Editing a minibinder against a Bacillales radical SAM protein

The target is a radical SAM protein from Bacillales, or possibly one domain of it.

Target sequence: MADYRFVWNERLHIHLPELEREWELYSREVQARIIEEWELIRGRIPDLIMQLEQSINGKQAELNNEENFERSCLLNAQIAEYASRINDLHIWYRLNQELESRRHS

Starting binder: SRELFREFSRLYRETQREAREVKRLLDRLPPSERADQLRDYYEEFLDQKDEAHSQVYDQGTDDPRVLRWIIVALQSPLNMFRRLEREARKEQ

Modelled complex:
Amino acid sequence: MADYRFVWNERLHIHLPELEREWELYSREVQARIIEEWELIRGRIPDLIMQLEQSINGKQAELNNEENFERSCLLNAQIAEYASRINDLHIWYRLNQELESRRHS
Amino acid sequence: SRELFREFSRLYRETQREAREVKRLLDRLPPSERADQLRDYYEEFLDQKDEAHSQVYDQGTDDPRVLRWIIVALQSPLNMFRRLEREARKEQ
Repeated sequence: MADYRFVWNERLHIHLPELEREWELYSREVQARIIEEWELIRGRIPDLIMQLEQSINGKQAELNNEENFERSCLLNAQIAEYASRINDLHIWYRLNQELESRRHS
Repeated sequence: SRELFREFSRLYRETQREAREVKRLLDRLPPSERADQLRDYYEEFLDQKDEAHSQVYDQGTDDPRVLRWIIVALQSPLNMFRRLEREARKEQ
């Protein structure tokens, strides 16, 4: 019976923590284990971001040469989605620092 | 980087100006299926602009790499508002 787990996120292509309890309700020892486990997983995030950056660059080049308005709208939507994934990954990457801060208050 | 925040601010204000011009053009269009389509695209680009602003100011990102990609993301809706302006002018 697990109080937390790391679940595959298909959109972001990485396991993300799911906490069944409020963070403050975990013991300091369990909090440390969650942070340690996340530290190992988040090591993939820099490479995931780099891949998304490369995809955006390619789609921007396509958009710059696209003269059809509707096709340019589709390219723009894809760029926006990938940029949103980059932002989400950056937020997840910083999770351990945020949670560590809340442990010491 | 204060320089990146200044770049974001300038780009955001330029995007707001373009969005206002596009809105004025779209508000004057006679009713049509095309006018409705263009207004839907306007709302999509506006949402993109608003999201970029929220990422900088509401979520508190201070990482230069993140801010650079938010700036890149904002350039896209600016470009799209300019394209939408041209489409709206075709519809008169």

All structures and outcomes here are a model's predictions, plausible but never checked by measurement.

1. The binder's Q37, in helix 2, has no steady contact with the target. Does predicted binding survive Q37E intact? Yes, intact, and the starting sequence remains the working design. The new glutamate lies near the target's E70, but the like charges apparently cost little here.

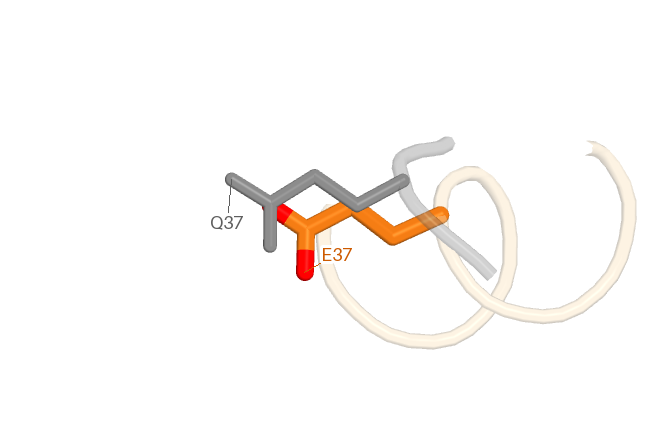
Q37E is shown with the old side chain gray and the new one orange; target residues, blue in close-ups, are too distant to be drawn here. Throughout, dashed lines are the polar contacts of just the one model drawn; a bond that most other predictions lack is treated as absent in the text.

2. In helix 3, the binder's R83 hydrogen-bonds to the target backbone at L63 and E66 and rests against F69 and S72. Does R83Q leave the predicted affinity intact? Yes, it is about the same, and the edit is not kept. Glutamine still touches the target's F69 and forms a hydrogen bond to S72, which may help offset the lost backbone bonds.

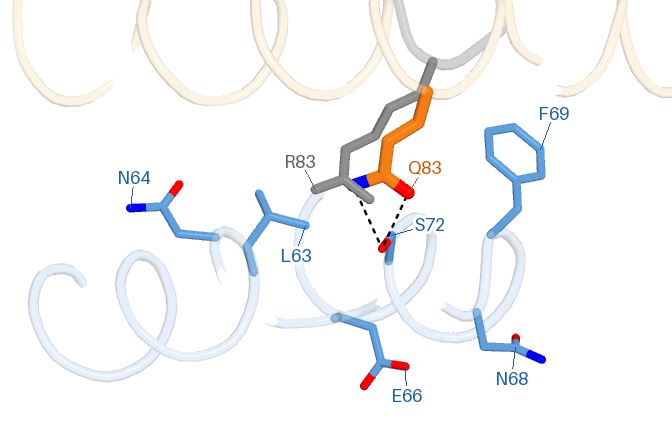
R83Q is shown with the target's L63, E66, F69 and S72.

3. The binder's E44, in helix 2, grazes the target's C73 and A77. In helix 3, V66 touches the target's H90, and M80 lies against its L63, S72, C73 and N76. How would you describe the impact of E44P, V66Y and M80L on binding? Strongly negative, by prediction, so all are discarded. P44 makes no steady contact, Y66 adds a hydrogen bond to the target's N87, and L80 loses its hold on the target's C73. Proline may disrupt helix 2, though the edits cannot be judged separately.

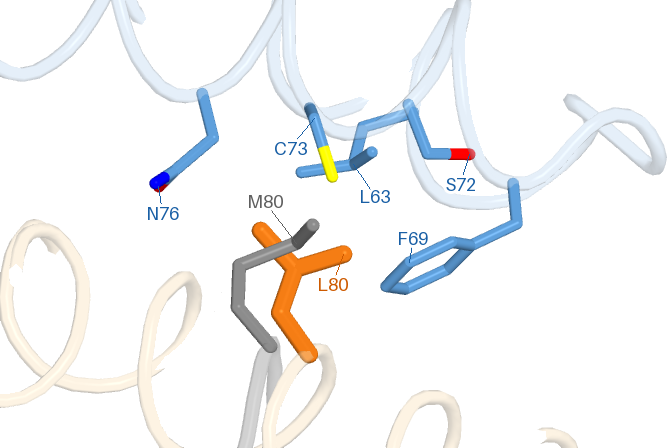
M80L is shown with the target's L63, S72, C73 and N76.

4. The binder's R34, in helix 2, forms a salt bridge with the target's E70. Does R34D do anything to binding at all? Not really, it is predicted to be neutral, and R34 stays. Aspartate has no lasting contact with the target, which suggests that the bridge contributes little.

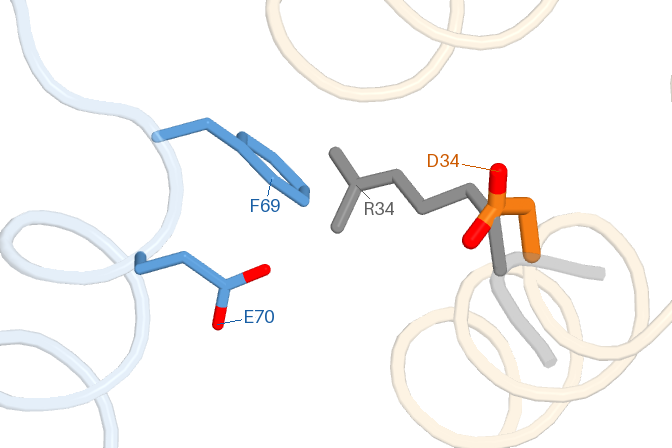
R34D is shown with the target's F69 and E70.

5. The ring of the binder's Y41, in helix 2, sits against the target's F69 and C73. Does binding survive Y41W intact? Yes, in the model it holds level, and the working design is unchanged. Tryptophan covers the same target residues and also reaches E70. Either aromatic ring seems to suit this hydrophobic patch.

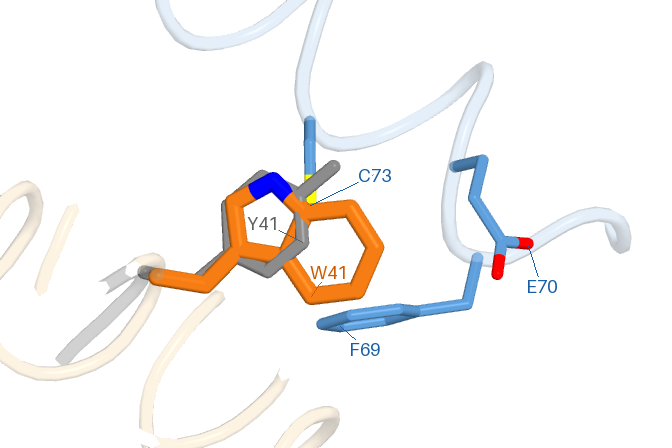
Y41W is shown with the target's F69, E70 and C73.

6. The binder's Q48, in helix 2, hydrogen-bonds to the target's N76 and leans on its A80. Does Q48A leave the binder's affinity intact? No, predicted affinity drops, and Q48 stays. Alanine loses both contacts, while the binder's Q55 and M80 slip from the target's N87 and L63, respectively. A methyl group is probably too short to reach the target helix.

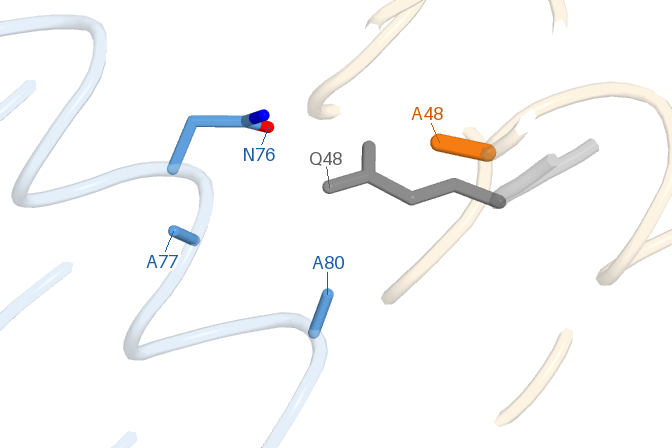
Q48A is shown with the target's N76, A77 and A80.

7. The binder's R83 still bonds to the target backbone at L63 and E66, beside F69 and S72. How would you describe the impact of R83K on binding? Positive, by prediction, and K83 enters the working design. Lysine preserves those contacts, presses against the target's L63 and hydrogen-bonds to S72. The binder's V72, S76 and N79 gain contacts with the target's Q60, I79 and L63, respectively, although W69 leaves the target's I56. The smaller charged tip may let helix 3 settle more snugly.

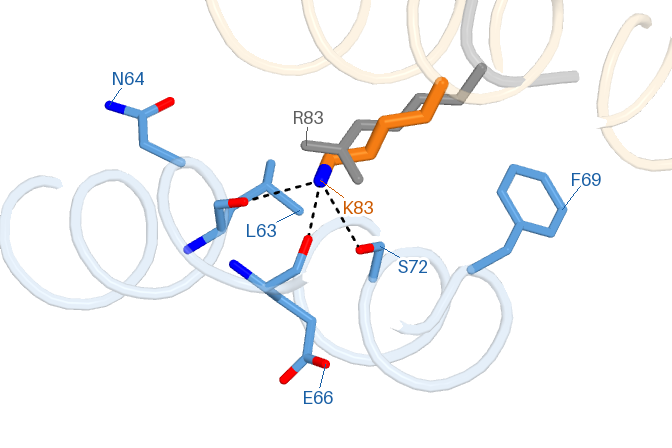
R83K is shown with the target's L63, E66, F69 and S72.

8. The binder's R34 pairs with the target's E70, Q55 in helix 2 brushes its N87, and K83 bonds to its L63, E66 and S72. Do R34S, Q55E and K83M do anything to binding at all? Yes, they weaken it in the model and are dropped. S34 and E55 have no steady partners, and M83 lies against the target's F69, S72 and C73. The binder shifts, pulling its F45 and Q48 away from their contacts. Methionine's inability to replace lysine's hydrogen bonds is a plausible cause, but it is not tested alone.

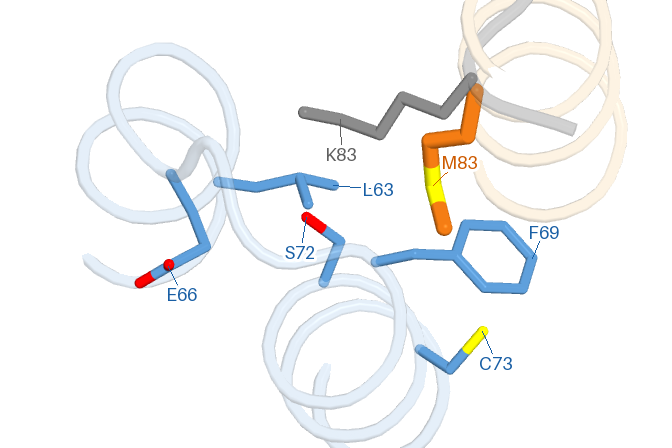
K83M is shown with the target's L63, E66, F69, S72 and C73.

9. Along binder helix 3, W69 touches the target's E53, A83 and I86, M80 touches its L63, S72, C73 and N76, and K83 bonds to its L63, E66 and S72. Does binding survive W69Q, M80Q and K83R intact? Yes, it is predicted to, though none is adopted. Q69 retains the target's I86, Q80 hydrogen-bonds to its S72, and R83 maintains the backbone bonds. The contacts do not clearly explain why undoing R83K costs nothing in this combination.

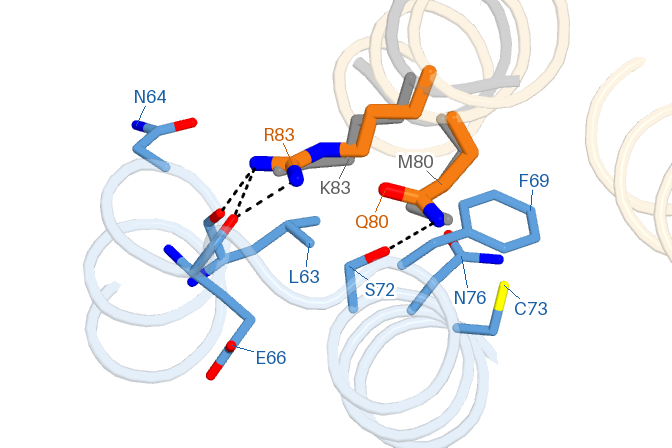
K83R and M80Q are shown with the target's L63, E66, F69, S72 and N76.

10. The binder's D63, in the loop before helix 3, has no steady partner. Within that helix, P77 grazes the target's N76, and M80 meets its L63, S72, C73 and N76. Do D63E, P77A and M80V leave affinity intact? No, predicted affinity actually increases, and all three join the working design. E63 reaches the target's H90, A77 still only grazes N76, and V80 keeps S72 and N76. The binder's Q59 and T61 gain hydrogen bonds to the target's N87, and F45 gains contact with its C73. Removing proline may steady the helix while the longer glutamate extends the loop's reach, but no single edit can take the credit.

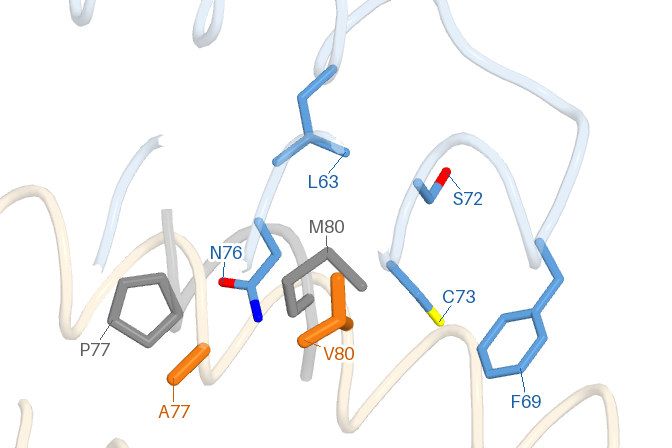
M80V and P77A are shown with the target's L63, S72, C73 and N76.

11. The binder's F45, in helix 2, rests on the target's F69 and C73. In helix 3, R65 forms a salt bridge with the target's E53, and A73 skims its N76, I79, A80 and A83. How would you describe the impact of F45Y, R65K and A73S on binding? Sharply negative, the model predicts, and none is kept. Y45 and S73 make only glancing contacts, and K65 loses the bridge. Added hydroxyls may fit poorly against these largely nonpolar surfaces, though the lost bridge could also matter.

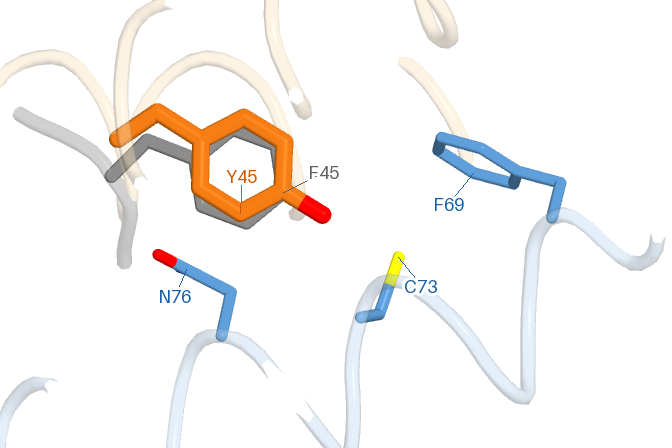
F45Y is shown with the target's F69, C73 and N76.

12. The binder's Q48 still bonds to the target's N76 and touches its A80. Does Q48T do anything to binding at all? Not really, the predicted effect is neutral, and Q48 remains. Threonine gives up the bond but keeps the A80 contact, and the binder's Q75 gains a hydrogen bond to the target's Q60. Compared with Q48A, this suggests that reaching the target matters more than that particular bond.

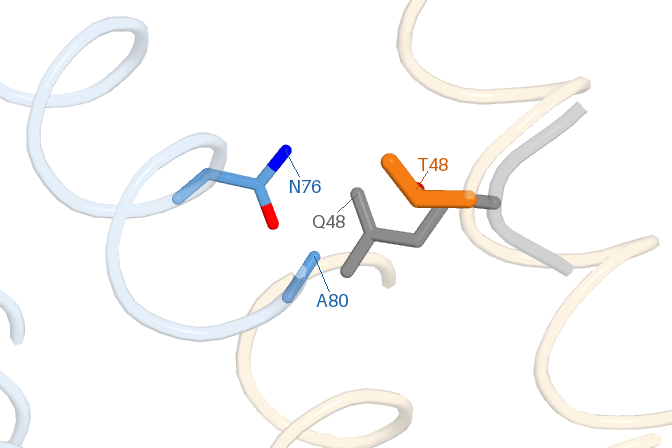
Q48T is shown with the target's N76 and A80.

13. The binder's Q48 meets the target's N76 and A80, W69 bonds to its E53 and lies against I56 and I86, and L84 in helix 3 touches its F69. Does binding survive Q48E, W69F and L84F intact? No, predicted binding weakens greatly, and the edits are rejected. The model cannot place the binder reliably, so there are no new contacts to interpret. A buried charge at binder position 48 or crowding at 84 is only a guess.

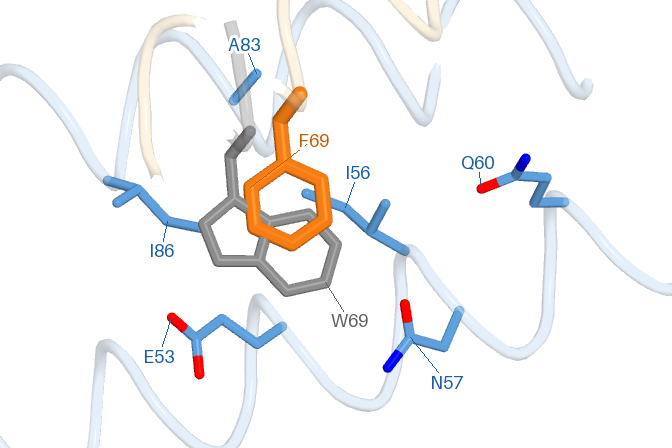
W69F is shown with the target's E53, I56 and I86.

14. The binder's F45 covers the target's F69 and C73. In helix 3, S76 bonds to the target's N76 and touches I79, while E87 leans on its F69. Do F45D, S76R and E87M leave affinity intact? No, computed affinity drops steeply, and the working design stands. No trustworthy arrangement of the complex emerges. A charge facing the hydrophobic patch and a bulky arginine in place of serine could each be responsible.

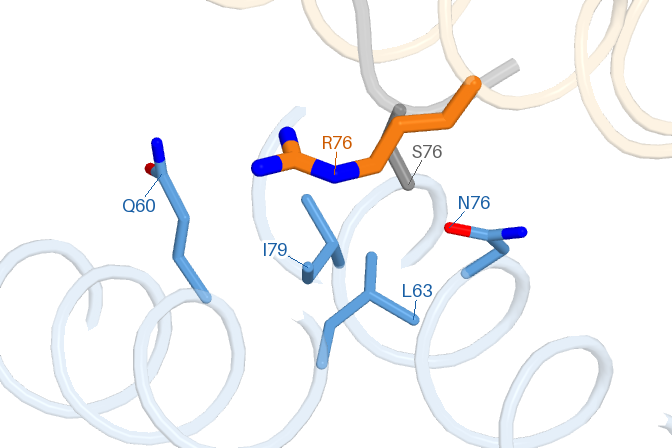
S76R is shown with the target's Q60, L63, N76 and I79.

15. The binder's F45 contacts the target's F69 and C73, R65 pairs with its E53, and V72 in helix 3 rests on its Q60. How would you describe the impact of F45H, R65S and V72P on predicted binding? Very negative, most likely, and all are set aside. H45 keeps the target's C73 and bonds to N76 but loses F69. S65 merely brushes the target's H90, and P72 its I56 and Q60. The binder's Q59 and T61 also lose their bonds to the target's N87. Poorer aromatic packing, the missing bridge and a helix-breaking proline may all contribute.

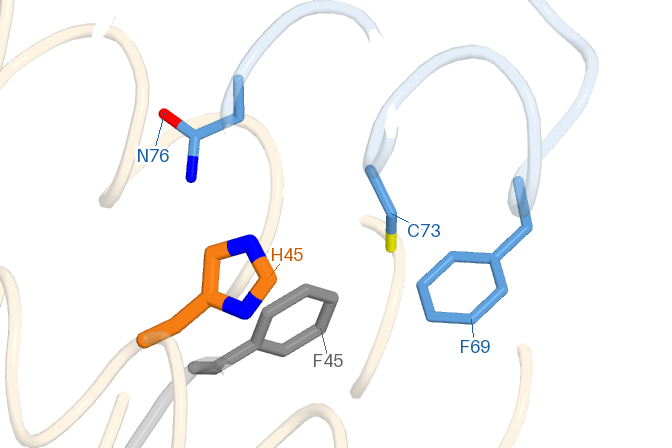
F45H is shown with the target's F69, C73 and N76.

16. The binder's R34 still has its salt bridge to the target's E70. Does R34S do anything to binding at all? Not really, modelled binding is about the same, and the edit is not carried forward. Serine makes no steady contact, so the bridge appears dispensable, as with R34D.

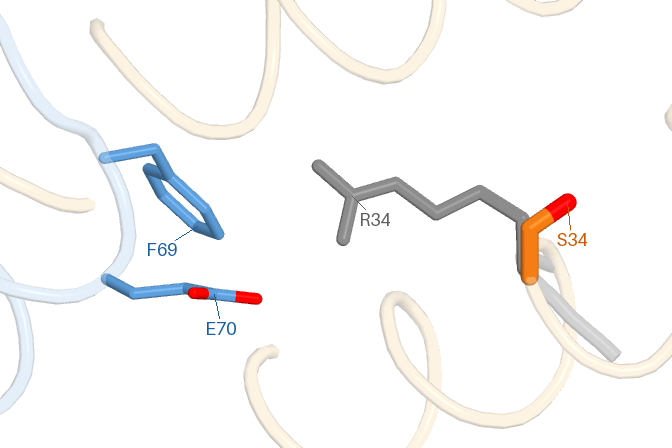
R34S is shown with the target's F69 and E70.

The best design overall comes from trial 10. It carries D63E, P77A, M80V and R83K and is predicted to bind far better than the start.

Final binder: SRELFREFSRLYRETQREAREVKRLLDRLPPSERADQLRDYYEEFLDQKDEAHSQVYDQGTDEPRVLRWIIVALQSALNVFRKLEREARKEQ

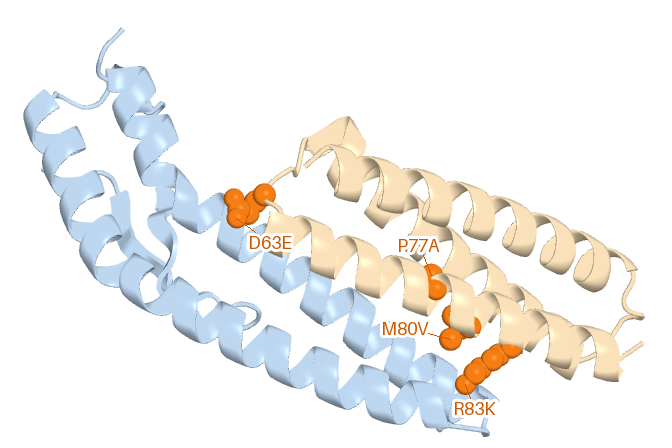
The final complex is shown with the target pale blue, the binder pale orange and the side chains that differ from the start as orange spheres.

The predictions favor a binder that covers the target's F69 and C73 with aromatic rings: tyrosine or tryptophan at position 41 and phenylalanine at 45. Every replacement of F45 fares much worse, though always alongside other edits. Binder position 48 appears to need enough side chain to reach the target's A80, as glutamine and threonine do and alanine does not. At binder position 83, lysine is favored, bonding to the target's S72 and E66 backbone.

Along helix 3, the favored binder presents compact S76, A77 and V80 to the target's N76. Its Q59, T61 and E63 engage the target's N87 and H90, while R65 and W69 meet the target's E53. Binder positions 34 and 37 tolerate the changes tried alone. The combined edits argue, less certainly, against prolines in the contacting helices, polar groups at 45, a bulky residue at 76 and giving up R65.